A small helical binder has to solve two chemical problems on a surface like this one: covering aromatic and aliphatic side chains, and accommodating the charged and polar groups scattered among them. The target here was a plasmid stabilization protein from Sphingobacteriaceae, possibly a single domain of it. Every structure was predicted, and every effect on binding was computed from those models rather than measured.

Target: MEFEIIWTKKALTTFNDRIEYLQIHFNEKEIFHFTQRVSKTLNTIKYNPLIFRKSQILNNVYNGLIIKQVSVIYRVKDDSNLIELLAFIDNRQKPNKRLS

Starting binder: DEEEEEKELLKKLKELLKEAGKKYKEKQKDDPKSYFDLLEDYISQNGEQNTKRFRKVYKTLLRVIAKFLKKNGLKEYEKDAKELLREFEALDQ

In the starting model, binder helix 2 lay against the target's W7, L12, F15 and the stretch around S39. Binder helix 3 ran along the target's N16 to F32.

Consider first K to R at position 56. Predicted affinity was neither raised nor lowered relative to the starting design, which remained the incumbent. The lysine in helix 3 had rested on target Q23, whereas the arginine only grazed target E20, and binder D41 gained a hydrogen bond to target W7. Either long cation seemed acceptable.

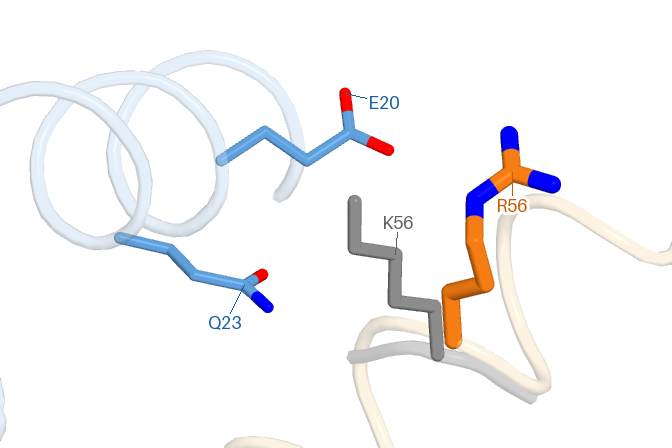
K to R at binder position 56 near target E20 and Q23, with the old side chain gray, the new one orange and target residues blue. In every panel, a dashed line is a polar contact in that particular model; some don't hold up in repeat predictions, and the text doesn't count them.

In terms of predicted binding, R to E at position 53 was a large step backward. The arginine in helix 3 had formed a salt bridge with target D17. The glutamate paired with target K9 instead, and the pose shifted, costing binder L38 its packing on target W7 and S39. Reversing the charge probably pulled the binder out of register.

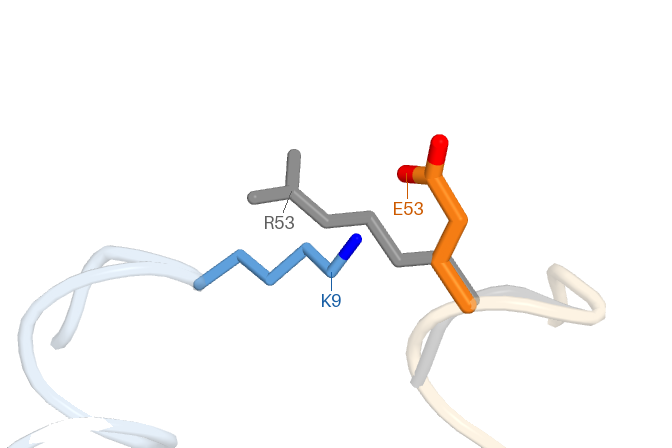
R to E at position 53 with target K9, the old binder laid onto the new pose.

The mutant with K to M at position 67 was predicted to bind about as tightly as the incumbent. It traded a salt bridge from helix 3 to target E28 for packing against target E28, K29 and F32, apparently an even exchange.

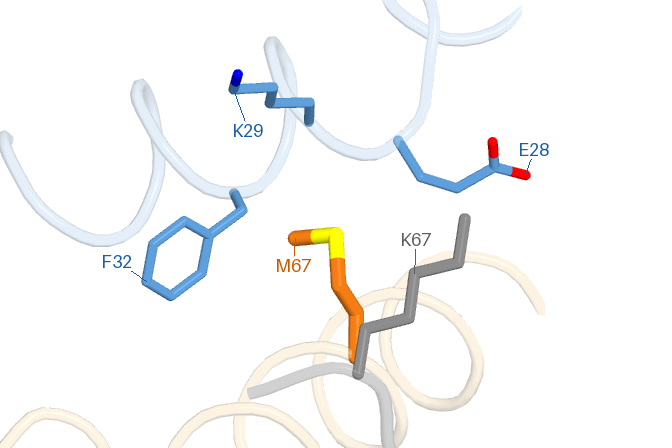
K to M at position 67 with target E28, K29 and F32.

Take K to A at position 67. Modelled affinity was again essentially unchanged, although alanine made no lasting contact. Neither the salt bridge nor the methionine's packing seemed to be worth much, perhaps because exposed ion pairs compete with water. The lysine stayed.

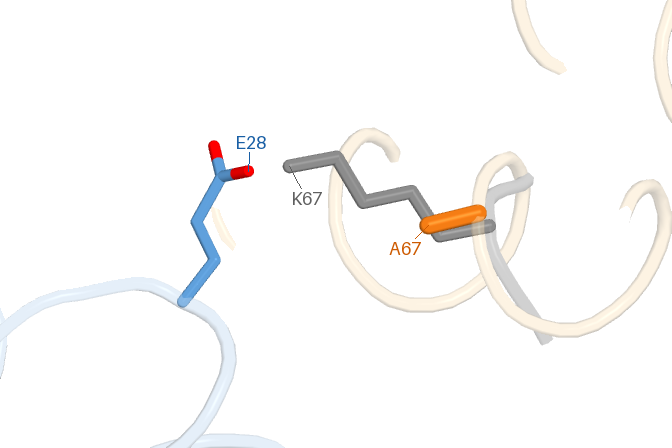
K to A at position 67 with target E28.

For computed binding, L to G at position 38 was a step backward. The leucine in helix 2 had covered target W7, V38 and S39, while glycine just brushed S39. That likely left a hydrophobic patch uncovered, and glycine also tends to destabilize helices.

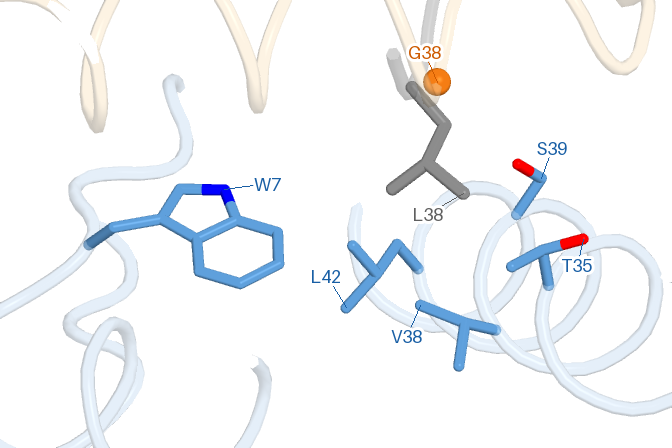
L to G at position 38 with target W7, T35, V38, S39 and L42.

A mutant combining P to L at position 32, Y to S at 35, L to D at 38 and D to L at 41 was predicted to bind far less tightly. These helix 2 mutations gave no reliable model of the complex, so new contacts could not be read. Placing a carboxylate where leucine had covered target W7 and V38 was a plausible cause, but it was not tested alone.

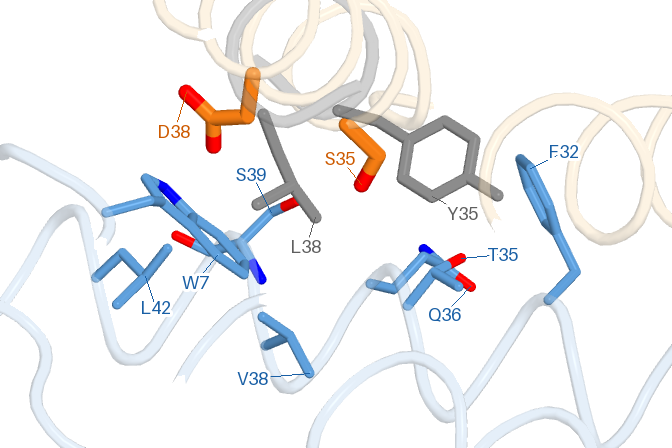
Y to S at position 35 and L to D at 38 with target W7, F32, T35, Q36, V38, S39 and L42.

Consider P to D at position 32. Predicted affinity was raised, and this mutant became the incumbent. The proline had leaned on target Y47, the aspartate only skimmed target N43, and binder N46 gained a hydrogen bond to target N16. Aspartate often suits the beginning of a helix, as here in helix 2, but its own contacts did not explain the gain.

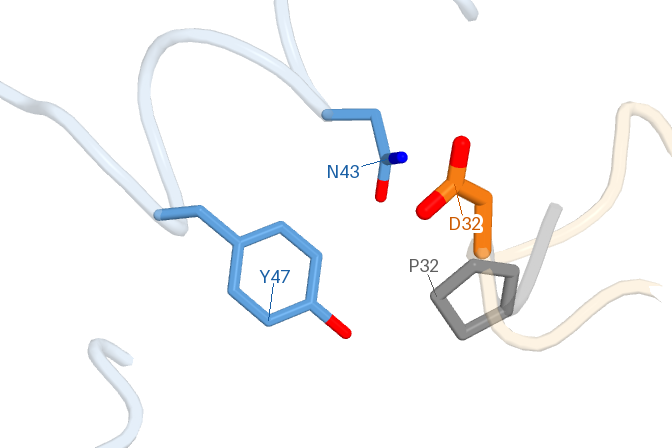
P to D at position 32 with target N43 and Y47.

In modelled binding, Y to Q at position 35, Q to T at 45, R to A at 53 and R to A at 63 together marked a large loss. Position 35 kept its packing on target T35 but left F32 and Q36. The shorter threonine at 45 lacked the glutamine's hydrogen bonds to the backbone of target I5 and W7. Alanine at 53 gave up the bridge to target D17, and alanine at 63 hardly reached target E28. The blame could not be apportioned.

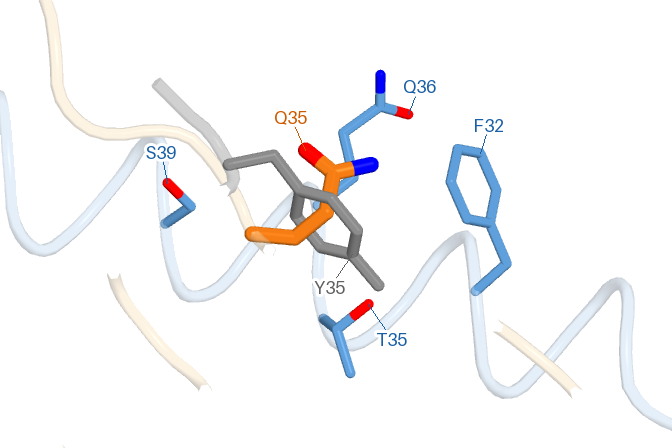
Y to Q at position 35 with target F32, T35, Q36 and S39.

The mutant carrying D to E at position 32, Y to Q at 42, N to Y at 46 and F to L at 54 was expected to bind far more weakly than the incumbent. No trustworthy pose emerged. Binder Y42, N46 and F54 had all engaged the area around target L12 and N16, so reshaping them together may have spoiled the fit.

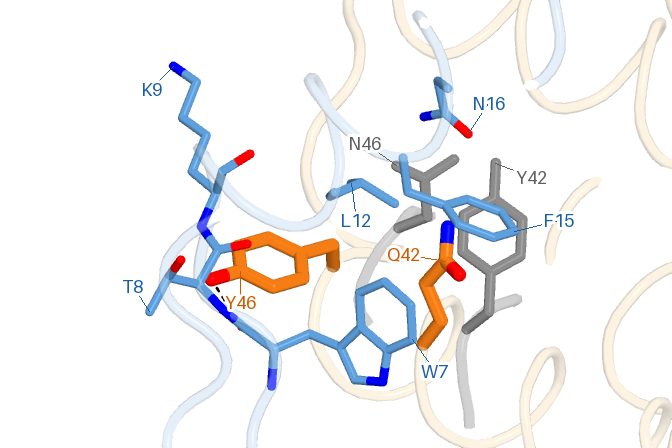
Y to Q at position 42 and N to Y at 46 with target W7, T8, K9, L12, F15 and N16.

Now take V to L at position 57. Computed affinity fell sharply. The valine in helix 3 had sat on target I19 and E20. Leucine met N16 and I19 instead, and binder L38 lost its contact with target W7. The extra reach may have levered the binder away, suggesting there was little spare room here.

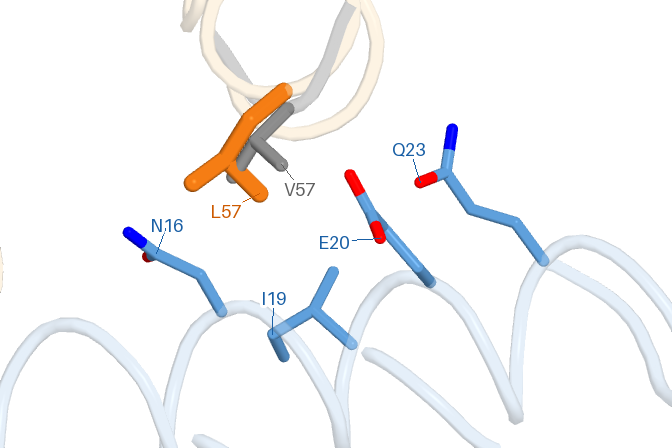
V to L at position 57 with target N16, I19, E20 and Q23.

As for predicted binding, Y to V at position 42 was a major setback. The tyrosine in helix 2 had spanned target W7, L12, F15 and N16, hydrogen bonding to the last. Valine reached only W7 and F15, and binder Q45 lost its hydrogen bonds to the target strand. The tyrosine apparently both filled this patch and helped position its neighbour.

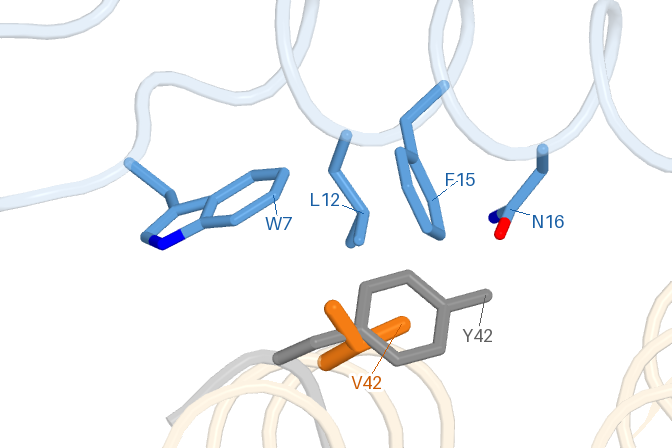
Y to V at position 42 with target W7, L12, F15 and N16.

A mutant with D to R at position 31, N to W at 46, R to H at 53 and K to L at 56 was predicted to bind much less tightly. The models could not place it with confidence. Tryptophan may have crowded target L12, where the small asparagine had fitted, and histidine may have been unable to replace the bridge to target D17. Neither explanation was isolated.

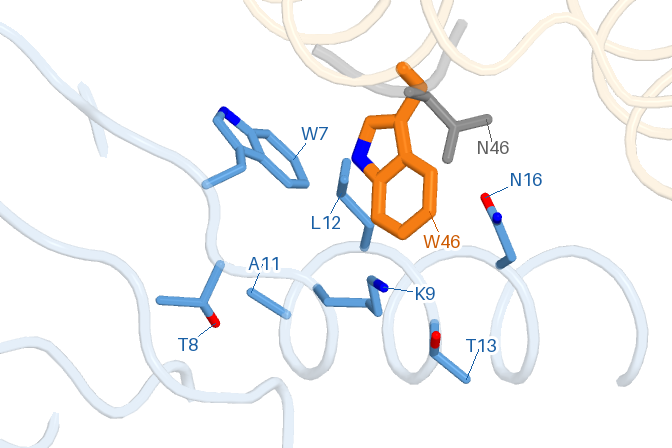
N to W at position 46 with target W7, T8, K9, A11, L12, T13 and N16, the mutant laid onto the earlier design's pose.

Consider K to I at position 33. Predicted affinity was lowered. The lysine in helix 2 had no persistent partner, whereas isoleucine packed against target L42, N43 and K46 and made backbone hydrogen bonds to target S39 and N43. Binder N46 lost its hydrogen bond to target N16, but the contacts, richer overall, did not account for the decline.

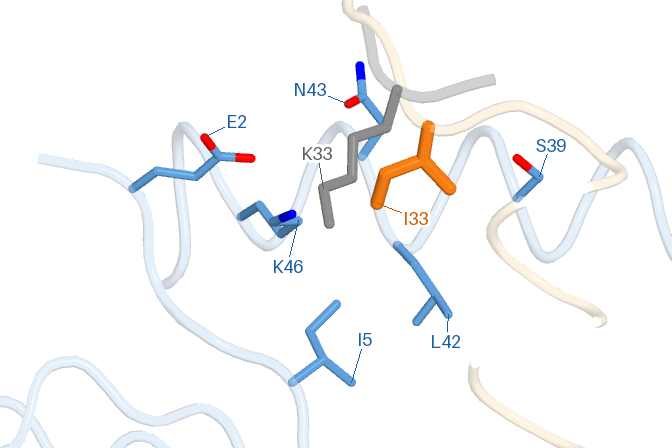
K to I at position 33 with target E2, I5, S39, L42, N43 and K46.

In terms of computed binding, Y to T at position 35, F to Y at 36, L to M at 38 and T to L at 60 were jointly an improvement, giving a new incumbent. Threonine at 35 retained the packing on target F32, T35 and Q36, with a backbone hydrogen bond to target S39 replacing the bond to T35. Tyrosine at 36 reached target F32, which the phenylalanine had not steadily done. Methionine kept the leucine's partners and added target T35, while leucine at 60 gave up a hydrogen bond to target Q23 and packed on I19 and Q23. Closer nonpolar packing may have outweighed the lost bonds, including that from binder N46 to target N16, though no single mutation could be credited.

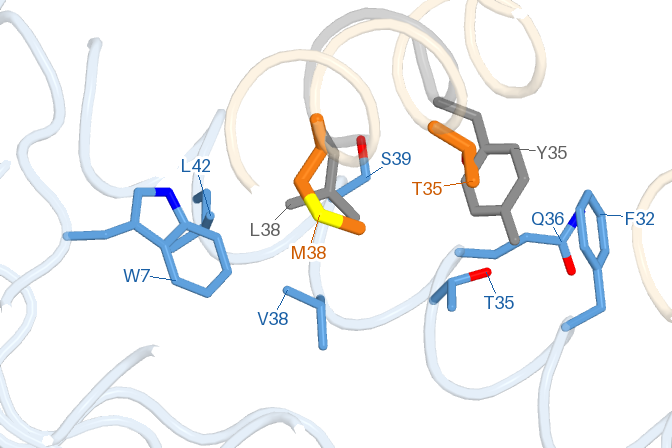
L to M at position 38 and Y to T at 35 with target W7, F32, T35, Q36, V38, S39 and L42.

The mutant with D to E at position 31 was modelled as binding less tightly than the incumbent. The aspartate in helix 2 had no regular contact, and glutamate merely grazed target S39. Elsewhere, binder T35 left target F32, binder Y42 lost its hydrogen bond to target N16, and binder Q45 left target I6. The longer side chain may have changed how the helix sat.

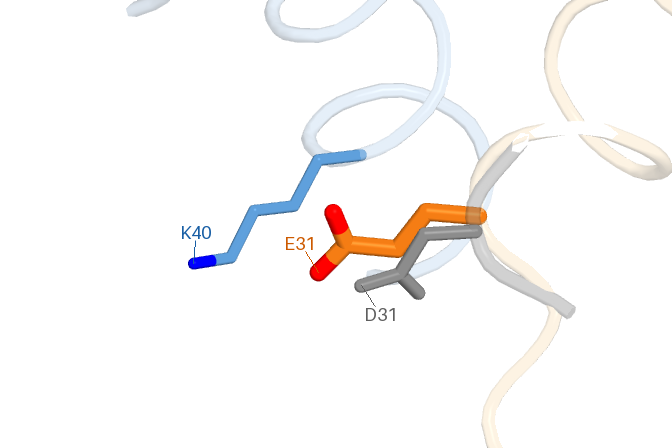
D to E at position 31 with target K40.

Take M to F at position 38. Expected affinity dropped. Methionine had lain across target W7, T35, V38 and S39, but the ring packed only on target S39 and L42, and binder S34 lost its hydrogen bonds to target S39 and N43. Given the glycine result, this site seemed to need an aliphatic chain large enough to fill it and flexible enough to fit.

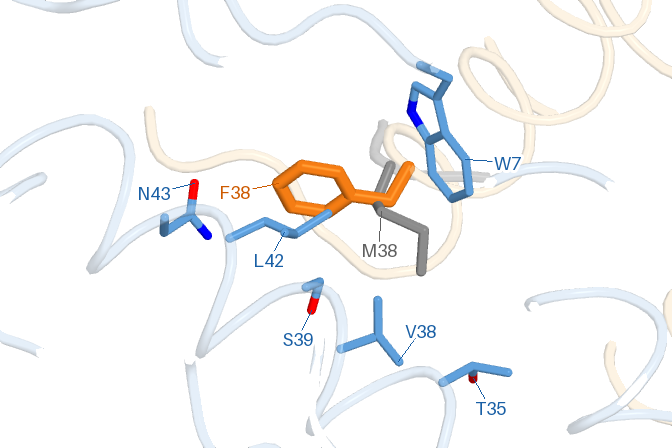
M to F at position 38 with target W7, T35, V38, S39, L42 and N43.

For predicted binding, F to H at position 68 was a step forward, and it was kept. Both rings packed from helix 3 onto target F32, and the only other change was that binder R53 stopped packing on target E20. A more polar ring might suit the edge of the interface, but the contacts did not show why it helped.

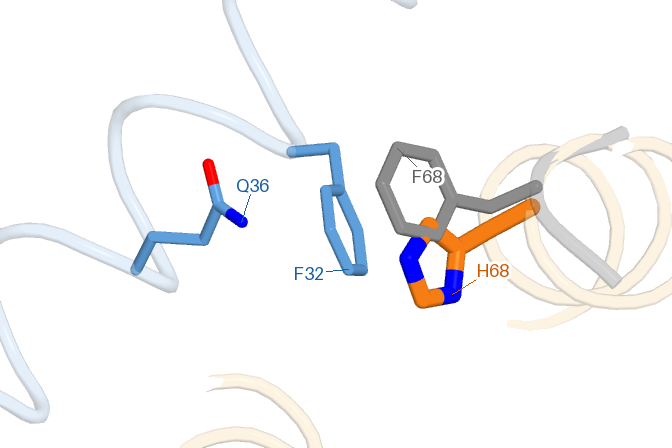
F to H at position 68 with target F32 and Q36.

That mutant was the best overall, with a confidently modelled interface and predicted binding far better than at the start. It carried the new residues D32, T35, Y36, M38, L60 and H68.

Final binder: DEEEEEKELLKKLKELLKEAGKKYKEKQKDDDKSTYDMLEDYISQNGEQNTKRFRKVYKLLLRVIAKHLKKNGLKEYEKDAKELLREFEALDQ

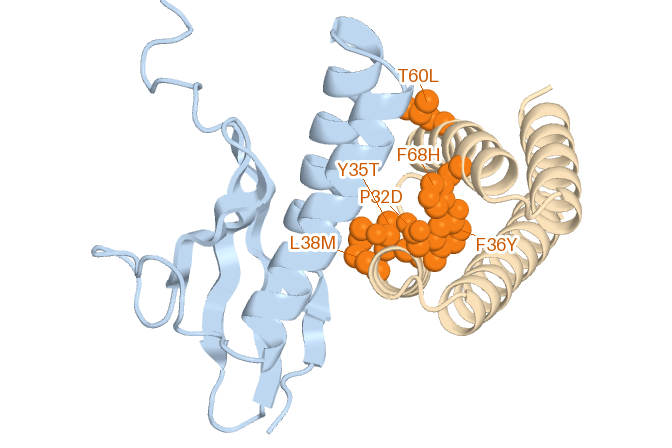
The final complex, with the target pale blue, the binder pale orange and side chains that differ from the start as orange spheres.

The predictions favor a binder that covers the target's W7, L12 and F15 with tyrosine at position 42, fills the patch by target V38 with leucine or methionine at 38, and puts a compact valine at 57 against target I19. They also favor arginine at 53 facing target D17 and, less certainly, glutamine at 45 bonding to the target strand. Aspartate was preferred to proline at 32 and histidine to phenylalanine at 68, while T35, Y36 and L60 were supported only as a set with M38. Positions 56 and 67 tolerated the single mutations tried. The models argue against shrinking 38 or 42, putting phenylalanine at 38, enlarging 57, reversing the charge at 53, and using glutamate at 31 or isoleucine at 33.